How do you hold on to a protein whose greasy patch is edged with charges of both signs? That is the problem posed by this site on a DUF3848 domain-containing protein from Bacillota. Its helices offer methionine, valine and leucine, with acidic and basic side chains close by, and a binder has to accommodate them all.

Here is the target: MKISNYFAKEKMDDAVFVQTYIQRLSKLQESDIVWAKSNLDEDNEAVQSLLMEMVLSFYATDLVDMKDYEDYLTTAPLESMSLKELQARLIHLFHEDRVHPDSLIHNGIGNCELLKILKEMQKRMSH

And here is our starting design, a minibinder of 63 residues: PSERERYIEAARRIFEEVRAGANEDERRFLDTAFDFMATKVRAGPKYAFFFEEFLKYVELVRQ

In silico complex, binder last:
């Protein structure tokens, strides 16, 4: 049942989600980042477990509920994005992984996009 | 069908039983979990961790 608790997660507060995964992502080792940029020929249980938990937790937040999120996708710098634009970028990252299985590892971890997006979201949520 | 596909199908049956007793929000969560795990398991040997996670989950839910 411990794994089923993992899959049958209660609603998660948006701000708690953002804070939690900023903390978790900030603890990744340099070797994890280097791995995420590689061709992924070897396994990395720590990163894959973290990403699995994060994706499932995201779908327990209100952040995922943004109809027409694609209309808010932008090429602007993250620092200039509104909360809705940041939210849309985050949804896009998780959605792309379902189509391109390596993309969340490469972009989200390897290029630090997840941490960057969450930190900007936290700034917007604080004020 | 491959061994991975047969195992995914067996896990799907277990998820459907759990899903049947779940509310709408829980079903959305369960569908996301299953799709994510199955997608990774199908992606190949570089995702061996997810195959092991399927095995653990199936064994626990079977109880």
């Amino acid at each position: 049942m411990k794994i089923s608790n993992y899959f049958a997660k209660e609603k998660m507060d948006d701000a708690v989600f953002v804070q939690t995964y900023i903390q978790r992502l900030s603890k990744l080792q340099e070797s994890d980042i280097v791995w995420a940029k590689s061709n992924l020929d070897e396994d990395n249980e720590a990163v894959q477990s973290l990403l699995m938990e994060m994706v499932l937790s995201f779908y327990a937040t209100d952040l995922v509920d943004m109809k027409d999120y694609e209309d808010y996708l932008t090429t602007a710098p993250l620092e200039s994005m509104s909360l809705k634009e940041l939210q849309a970028r985050l949804i896009h990252l998780f959605h792309e992984d379902r189509v391109h299985p390596d993309s969340l590892i490469h972009n989200g971890i390897g290029n630090c996009e997840l941490l960057k997006i969450l930190k900007e979201m936290q700034k917007r949520m604080s004020h | 069908p491959s061994e991975r596909e047969r195992y995914i199908e067996a896990a799907r049956r277990i998820f459907e039983e759990v899903r049947a007793g779940a509310n709408e929000d829980e079903r959305r969560f369960l569908d996301t979990a299953f799709d994510f795990m199955a997608t990774k398991v199908r992606a190949g040997p570089k995702y061996a961790f997810f195959f092991e996670e399927f095995l653990k989950y199936v064994e626990l839910v079977r109880q």

Every structure and binding effect we discuss is a prediction, and however believable, none has been measured.

At the start, the binder's helix 2 lays Phe29 against the target's Phe7 and Leu56, and Phe36 against its Met52 and Val55. Binder Asp35 and Lys40 form salt bridges with target Arg98 and Asp97, while helix 3 adds more aromatic contacts. Each round makes one or two substitutions in the incumbent, the best binder so far, and only an improvement is carried forward.

We begin with Asp35Gln and Phe50His, and predicted binding is far weaker. In helix 2, glutamine removes the charge that pairs with target Arg98. In helix 3, histidine puts a polar ring where phenylalanine rests on target Gln48 and Met52. The variant cannot be placed reliably, and either substitution could be responsible.

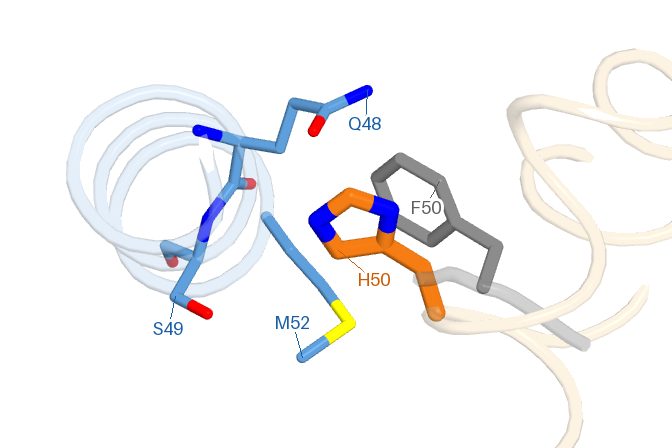
Phe50His beside target Gln48, Ser49 and Met52, with the old side chain gray, the new one orange and target residues blue. These views use one predicted model apiece and draw its polar contacts as dashes; some don't hold up in repeat predictions, and the text doesn't count them.

Round two pairs Arg28Asp with Leu60Arg, giving a much poorer predicted binder. Arg28, in helix 2, has a salt bridge to target Asp65, which an aspartate would be expected to repel. Leu60, in helix 3, trades a nonpolar contact with target Ile3 for a charge. With no trustworthy pose, we cannot separate the two.

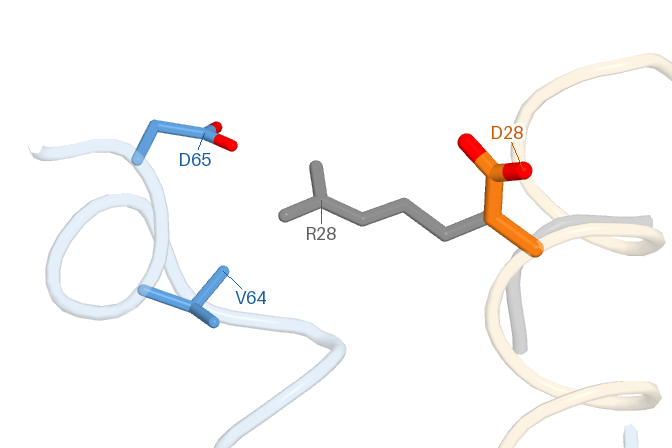
Arg28Asp near target Val64 and Asp65, with the variant laid onto the earlier pose.

Next comes Tyr47Pro, a predicted gain and our new incumbent. Early in helix 3, the tyrosine touches target Gln48, Pro101 and Ile105 and hydrogen-bonds to Pro101 and Asp102, yet proline keeps no lasting contact. The pose shifts: binder Glu26 gains a salt bridge to target Lys9 and binder Thr32 reaches target Leu56, while the bridge to Asp65 and some packing disappear. Proline often suits the start of a helix, so it may favor a better overall seating.

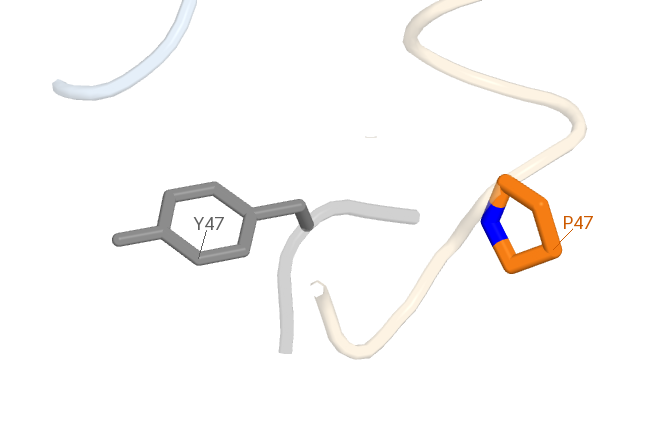
Tyr47Pro, with the old binder laid onto the new pose and no target residue near enough to draw.

With Asp25Glu, the design is predicted to bind far worse. This helix 2 aspartate only grazes the target loop from Ala8 to Glu10, yet one extra methylene leaves no dependable pose. The contacts do not explain it.

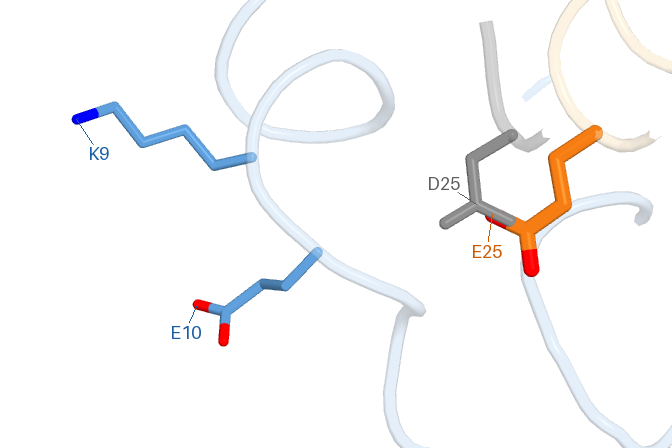
Asp25Glu next to target Lys9 and Glu10.

Phe29His brings a large predicted loss. The helix 2 phenylalanine nestles against target Phe7, Ala8 and Leu56, and the variant's placement becomes uncertain. A smaller, polar ring probably pays to shed its water without recovering that hydrophobic packing.

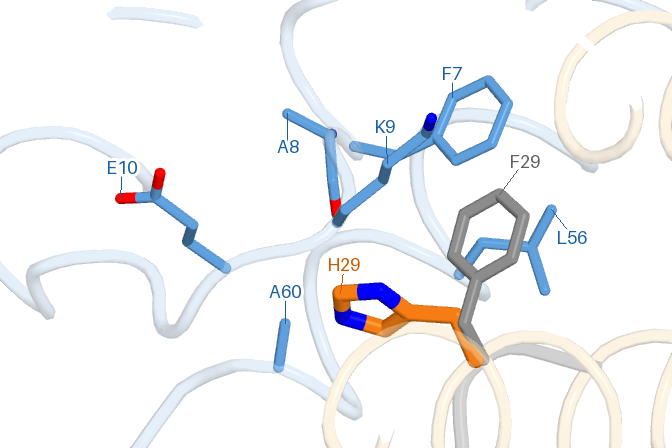
Phe29His among target Phe7, Ala8, Leu56 and their neighbors.

Round six combines Ala43Gly and Phe54His, and predicted binding is much weaker. Before and after, position 43 in helix 2 just brushes target Pro101, and position 54 in helix 3 brushes target Met52. Binder Thr39 even gains a contact with target Arg98. The cost may lie within the binder, since glycine loosens helices and histidine is a poor stand-in for a hydrophobic ring.

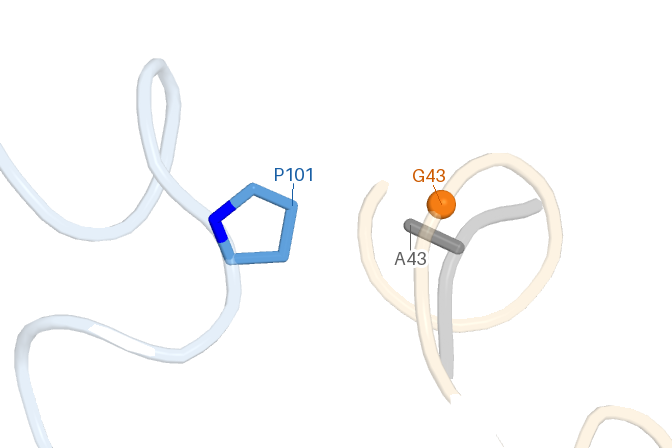
Ala43Gly beside target Pro101.

Glu53Lys makes a far poorer predicted binder. From helix 3, the glutamate hydrogen-bonds to target Ser49; with lysine, no convincing complex emerges. Swapping an acceptor for a positively charged donor plausibly breaks that pairing.

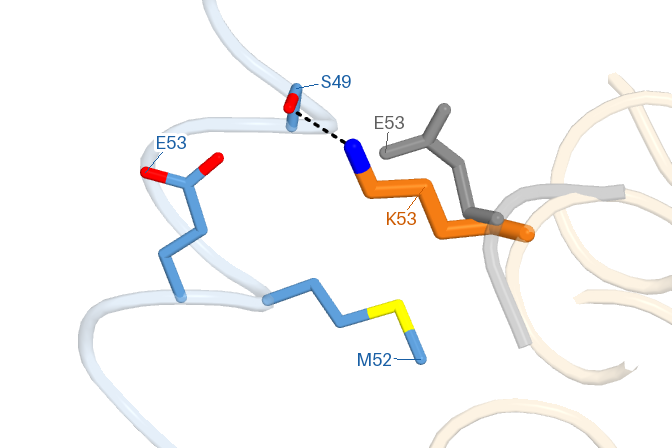
Binder Glu53Lys near target Ser49, Met52 and Glu53.

Then Leu60Ala, which is predicted to bind much worse. In the incumbent, this leucine only skims target Ala8 and Lys9, but shortening it leaves the pose unresolved. Such light contact hardly explains the result; perhaps its bulk supports the binder's own packing.

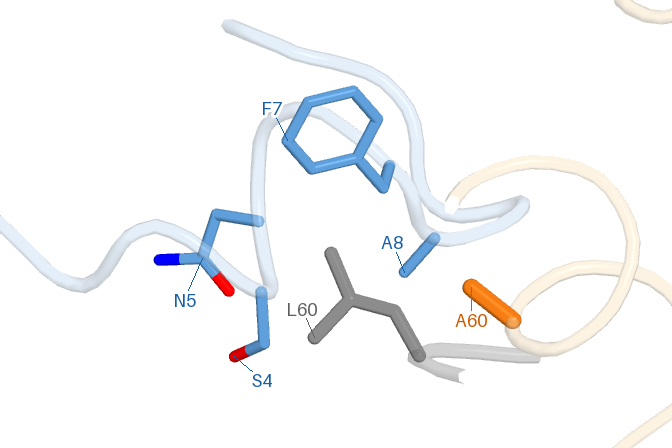
Leu60Ala near target Ser4, Asn5, Phe7 and Ala8.

Round nine introduces Phe36Tyr and Thr39Ile in helix 2, and predicted binding is stronger. Tyrosine keeps the ring's contacts with target Met52 and Val55. Isoleucine retains threonine's contact with target Pro101 and adds Arg98, whose long side chain offers some nonpolar surface. Fuller packing may be the reason, but the credit belongs to the pair, and both enter the incumbent.

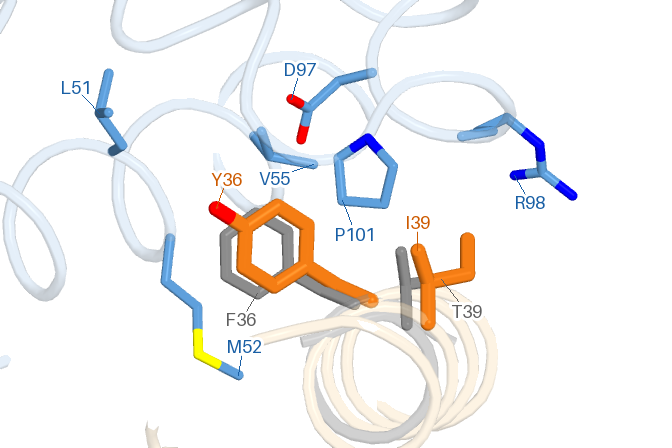
Phe36Tyr and Thr39Ile with target Met52, Val55, Arg98, Pro101 and nearby residues.

For Glu26Leu, we get a large predicted loss. The helix 2 glutamate both leans on target Lys9 and pairs with its charge, whereas leucine simply rests on target Ala8. Other contacts go too, including binder Val61's backbone hydrogen bond to Lys9. The salt bridge seems to steady this whole edge.

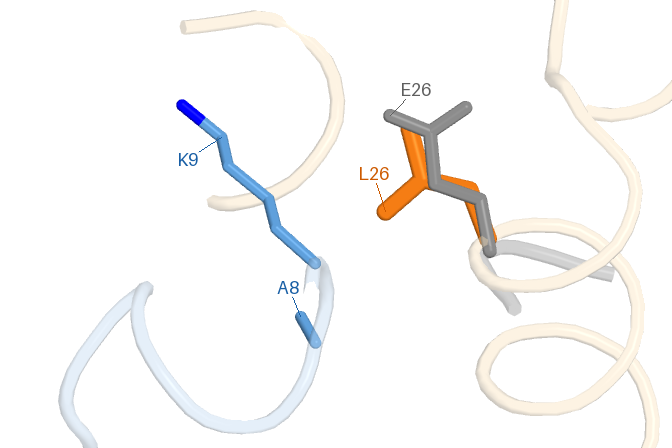
Glu26Leu beside target Ala8 and Lys9.

Arg28Leu is also a much poorer predicted binder. The arginine now lies against target Ala60, while leucine scarcely reaches target Tyr59, and binder Asp25 loses touch with target Glu10. With no salt bridge at stake, arginine's reach or polar tip may be what counts.

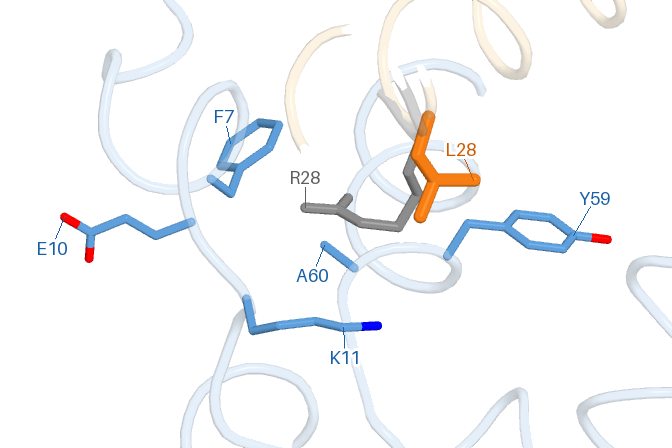
Arg28Leu near target Lys11, Tyr59, Ala60 and their neighbors.

Thr32Leu leaves predicted binding essentially unchanged, so the incumbent stands. In helix 2, threonine touches target Leu56 and Tyr59, and leucine keeps only Tyr59. Elsewhere, packing is gained at target Ser49 and lost at Lys9 and Glu10. Extra hydrophobic bulk apparently buys nothing here.

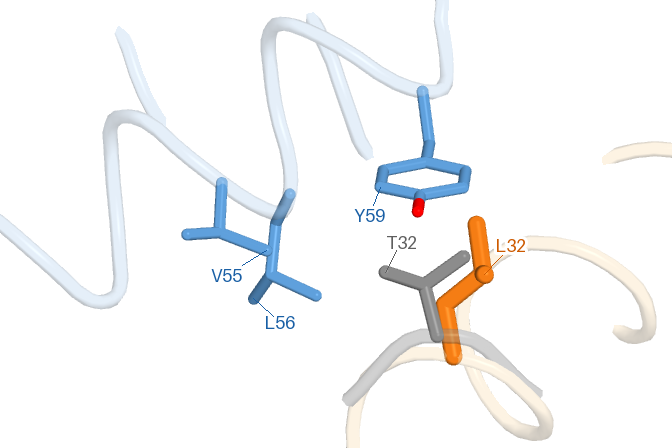
Thr32Leu against target Val55, Leu56 and Tyr59.

Round thirteen, Pro45Arg, yields a better predicted binder, which becomes the incumbent. In the loop between helices 2 and 3, proline has no persistent partner. Arginine reaches across to form a salt bridge with target Asp102 and a hydrogen bond to the backbone of target Leu40. These likely outweigh a new proximity between two positive charges, binder Arg28 and target Lys11.

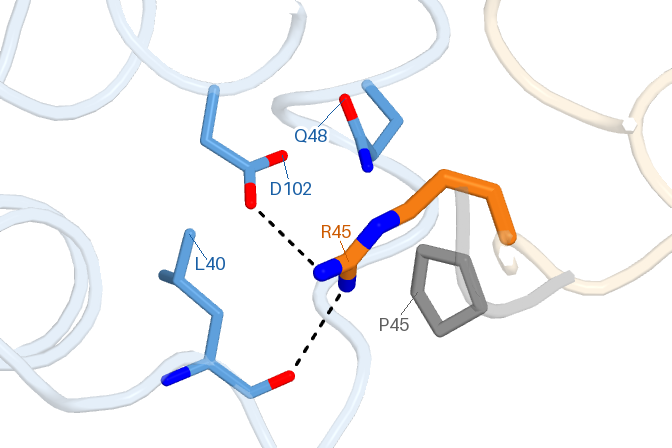
Pro45Arg with target Leu40, Gln48 and Asp102.

With Phe29Trp and Phe54Tyr together, predicted binding is far weaker. Tryptophan meets the same target Phe7, Ala8 and Leu56, and tyrosine, like its predecessor, only brushes target Met52. The contacts offer no explanation, though a larger ring or an awkward hydroxyl could strain the fit.

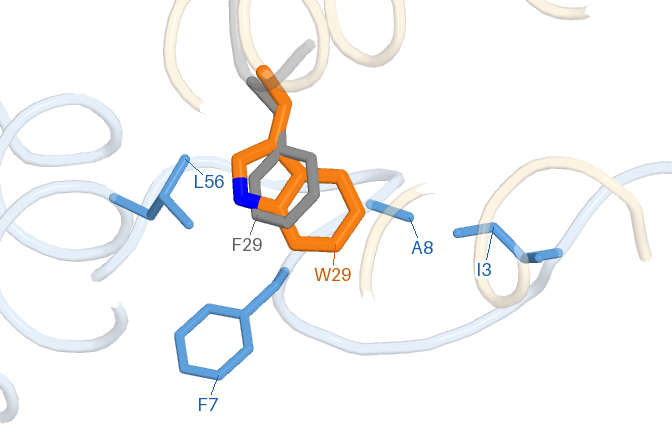
Phe29Trp among target Ile3, Phe7, Ala8 and Leu56.

Tyr36Val with Leu60Glu produces a large predicted loss. The binder takes a different pose, in which valine touches target Leu56 as well as Met52 and Val55. Glutamate exchanges leucine's current contact, target Asn5, for packing and a backbone hydrogen bond at Ser4. These additions may not repay the loss of two large hydrophobic groups, though we cannot say which matters more.

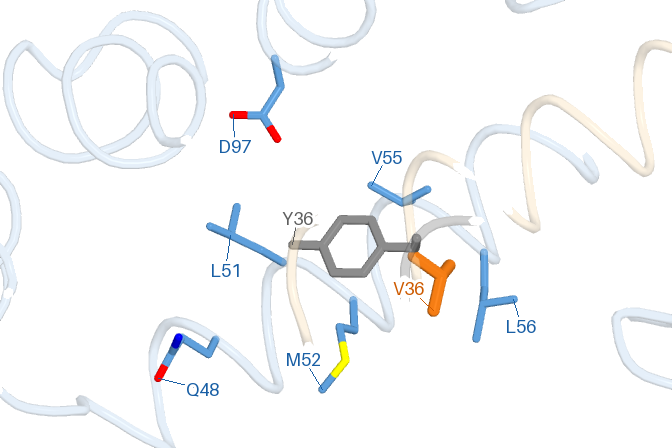
Tyr36Val facing target Met52, Val55, Leu56 and surrounding residues.

Round sixteen revisits Asp25Glu, and predicted binding is about the same, so aspartate stays. Contact moves from target Glu10 to Lys9 and Lys11. The substitution so costly in round four is tolerated now, which suggests that its effect depends on the rest of the binder.

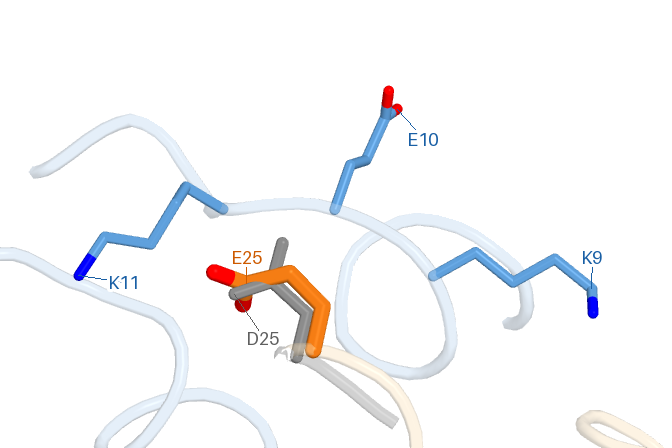
Asp25Glu alongside target Lys9, Glu10 and Lys11.

The Phe49Thr variant is predicted to bind far worse. In helix 3, the ring covers target Glu45 and Gln48, while threonine offers a hydrogen bond to target Asp43 instead. Binder Glu26 and Val61 also let go of target Lys9. A broad ring, even on polar residues, appears to help seat the whole binder.

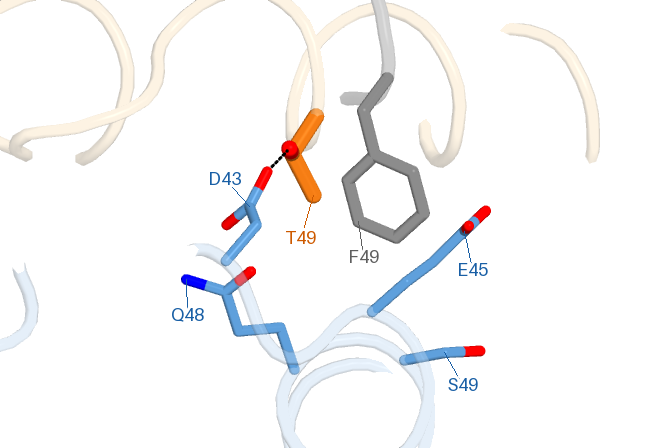
Phe49Thr near target Asp43, Glu45, Gln48 and Ser49.

Tyr36Lys gives a much poorer predicted binder. A ring resting on target Met52 and Val55 gives way to a flexible, charged chain, and no reliable pose remains. This nonpolar patch probably cannot compensate for burying a charge.

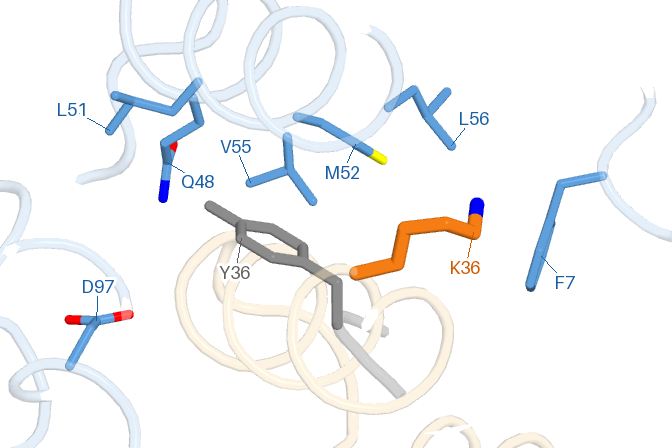
Tyr36Lys among target Met52, Val55 and their neighbors.

Round nineteen joins Ala33Ser to Arg45Leu, and predicted binding is far weaker. Serine brings a hydroxyl to helix 2's contact with target Leu56, and leucine can supply neither of arginine's polar links to target Asp102 and Leu40. The complex is too uncertain to interpret, and both substitutions may contribute.

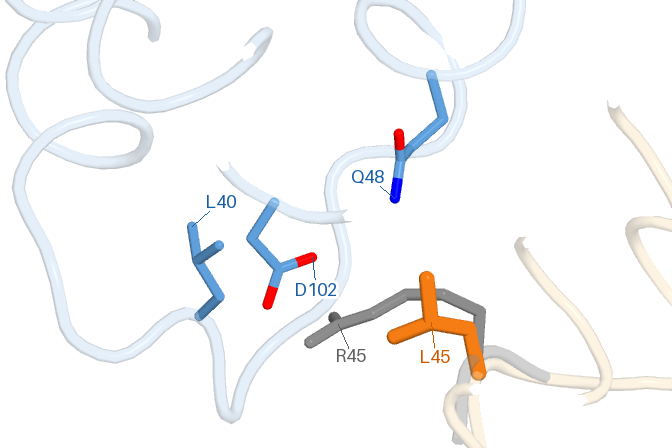
Arg45Leu near target Leu40, Gln48 and Asp102, with the variant laid onto the earlier pose.

Our best design is therefore the one from round thirteen, carrying Phe36Tyr, Thr39Ile, Pro45Arg and Tyr47Pro. It is predicted to bind far better than the start, through a confidently modelled interface.

Its sequence is: PSERERYIEAARRIFEEVRAGANEDERRFLDTAFDYMAIKVRAGRKPAFFFEEFLKYVELVRQ

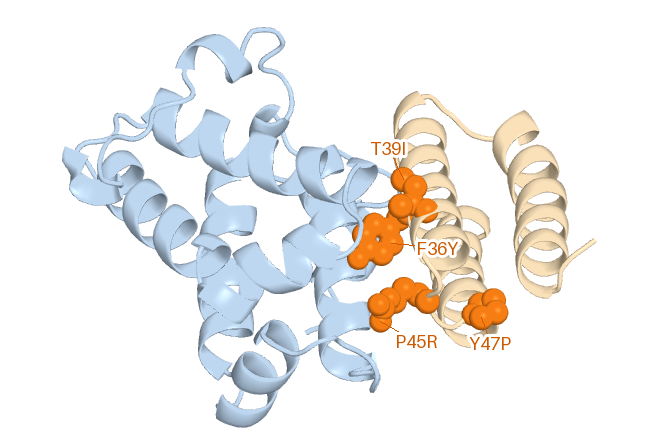
The final complex, with the target pale blue, the binder pale orange and side chains that differ from the start as orange spheres.

So what does this target want? The predictions favor a hydrophobic center: binder Phe29 on target Phe7 and Leu56, an aromatic at 36 over target Met52 and Val55, and Phe49 across target Glu45 and Gln48. They favor Ile39 in company with Tyr36, proline at 47 and leucine at 60, while position 32 accepts threonine or leucine.

At the rim, they favor matched polar partners: binder Glu26 with target Lys9, Arg45 with target Asp102, and Glu53 with target Ser49, with arginine kept at 28. Binder Asp35 and Lys40 retain their bridges to target Arg98 and Asp97, though neither is tested alone. What the predictions discourage is putting polar or charged groups in place of the central rings, making the rim's charged residues greasy, or assuming that a residue with little target contact is free to change.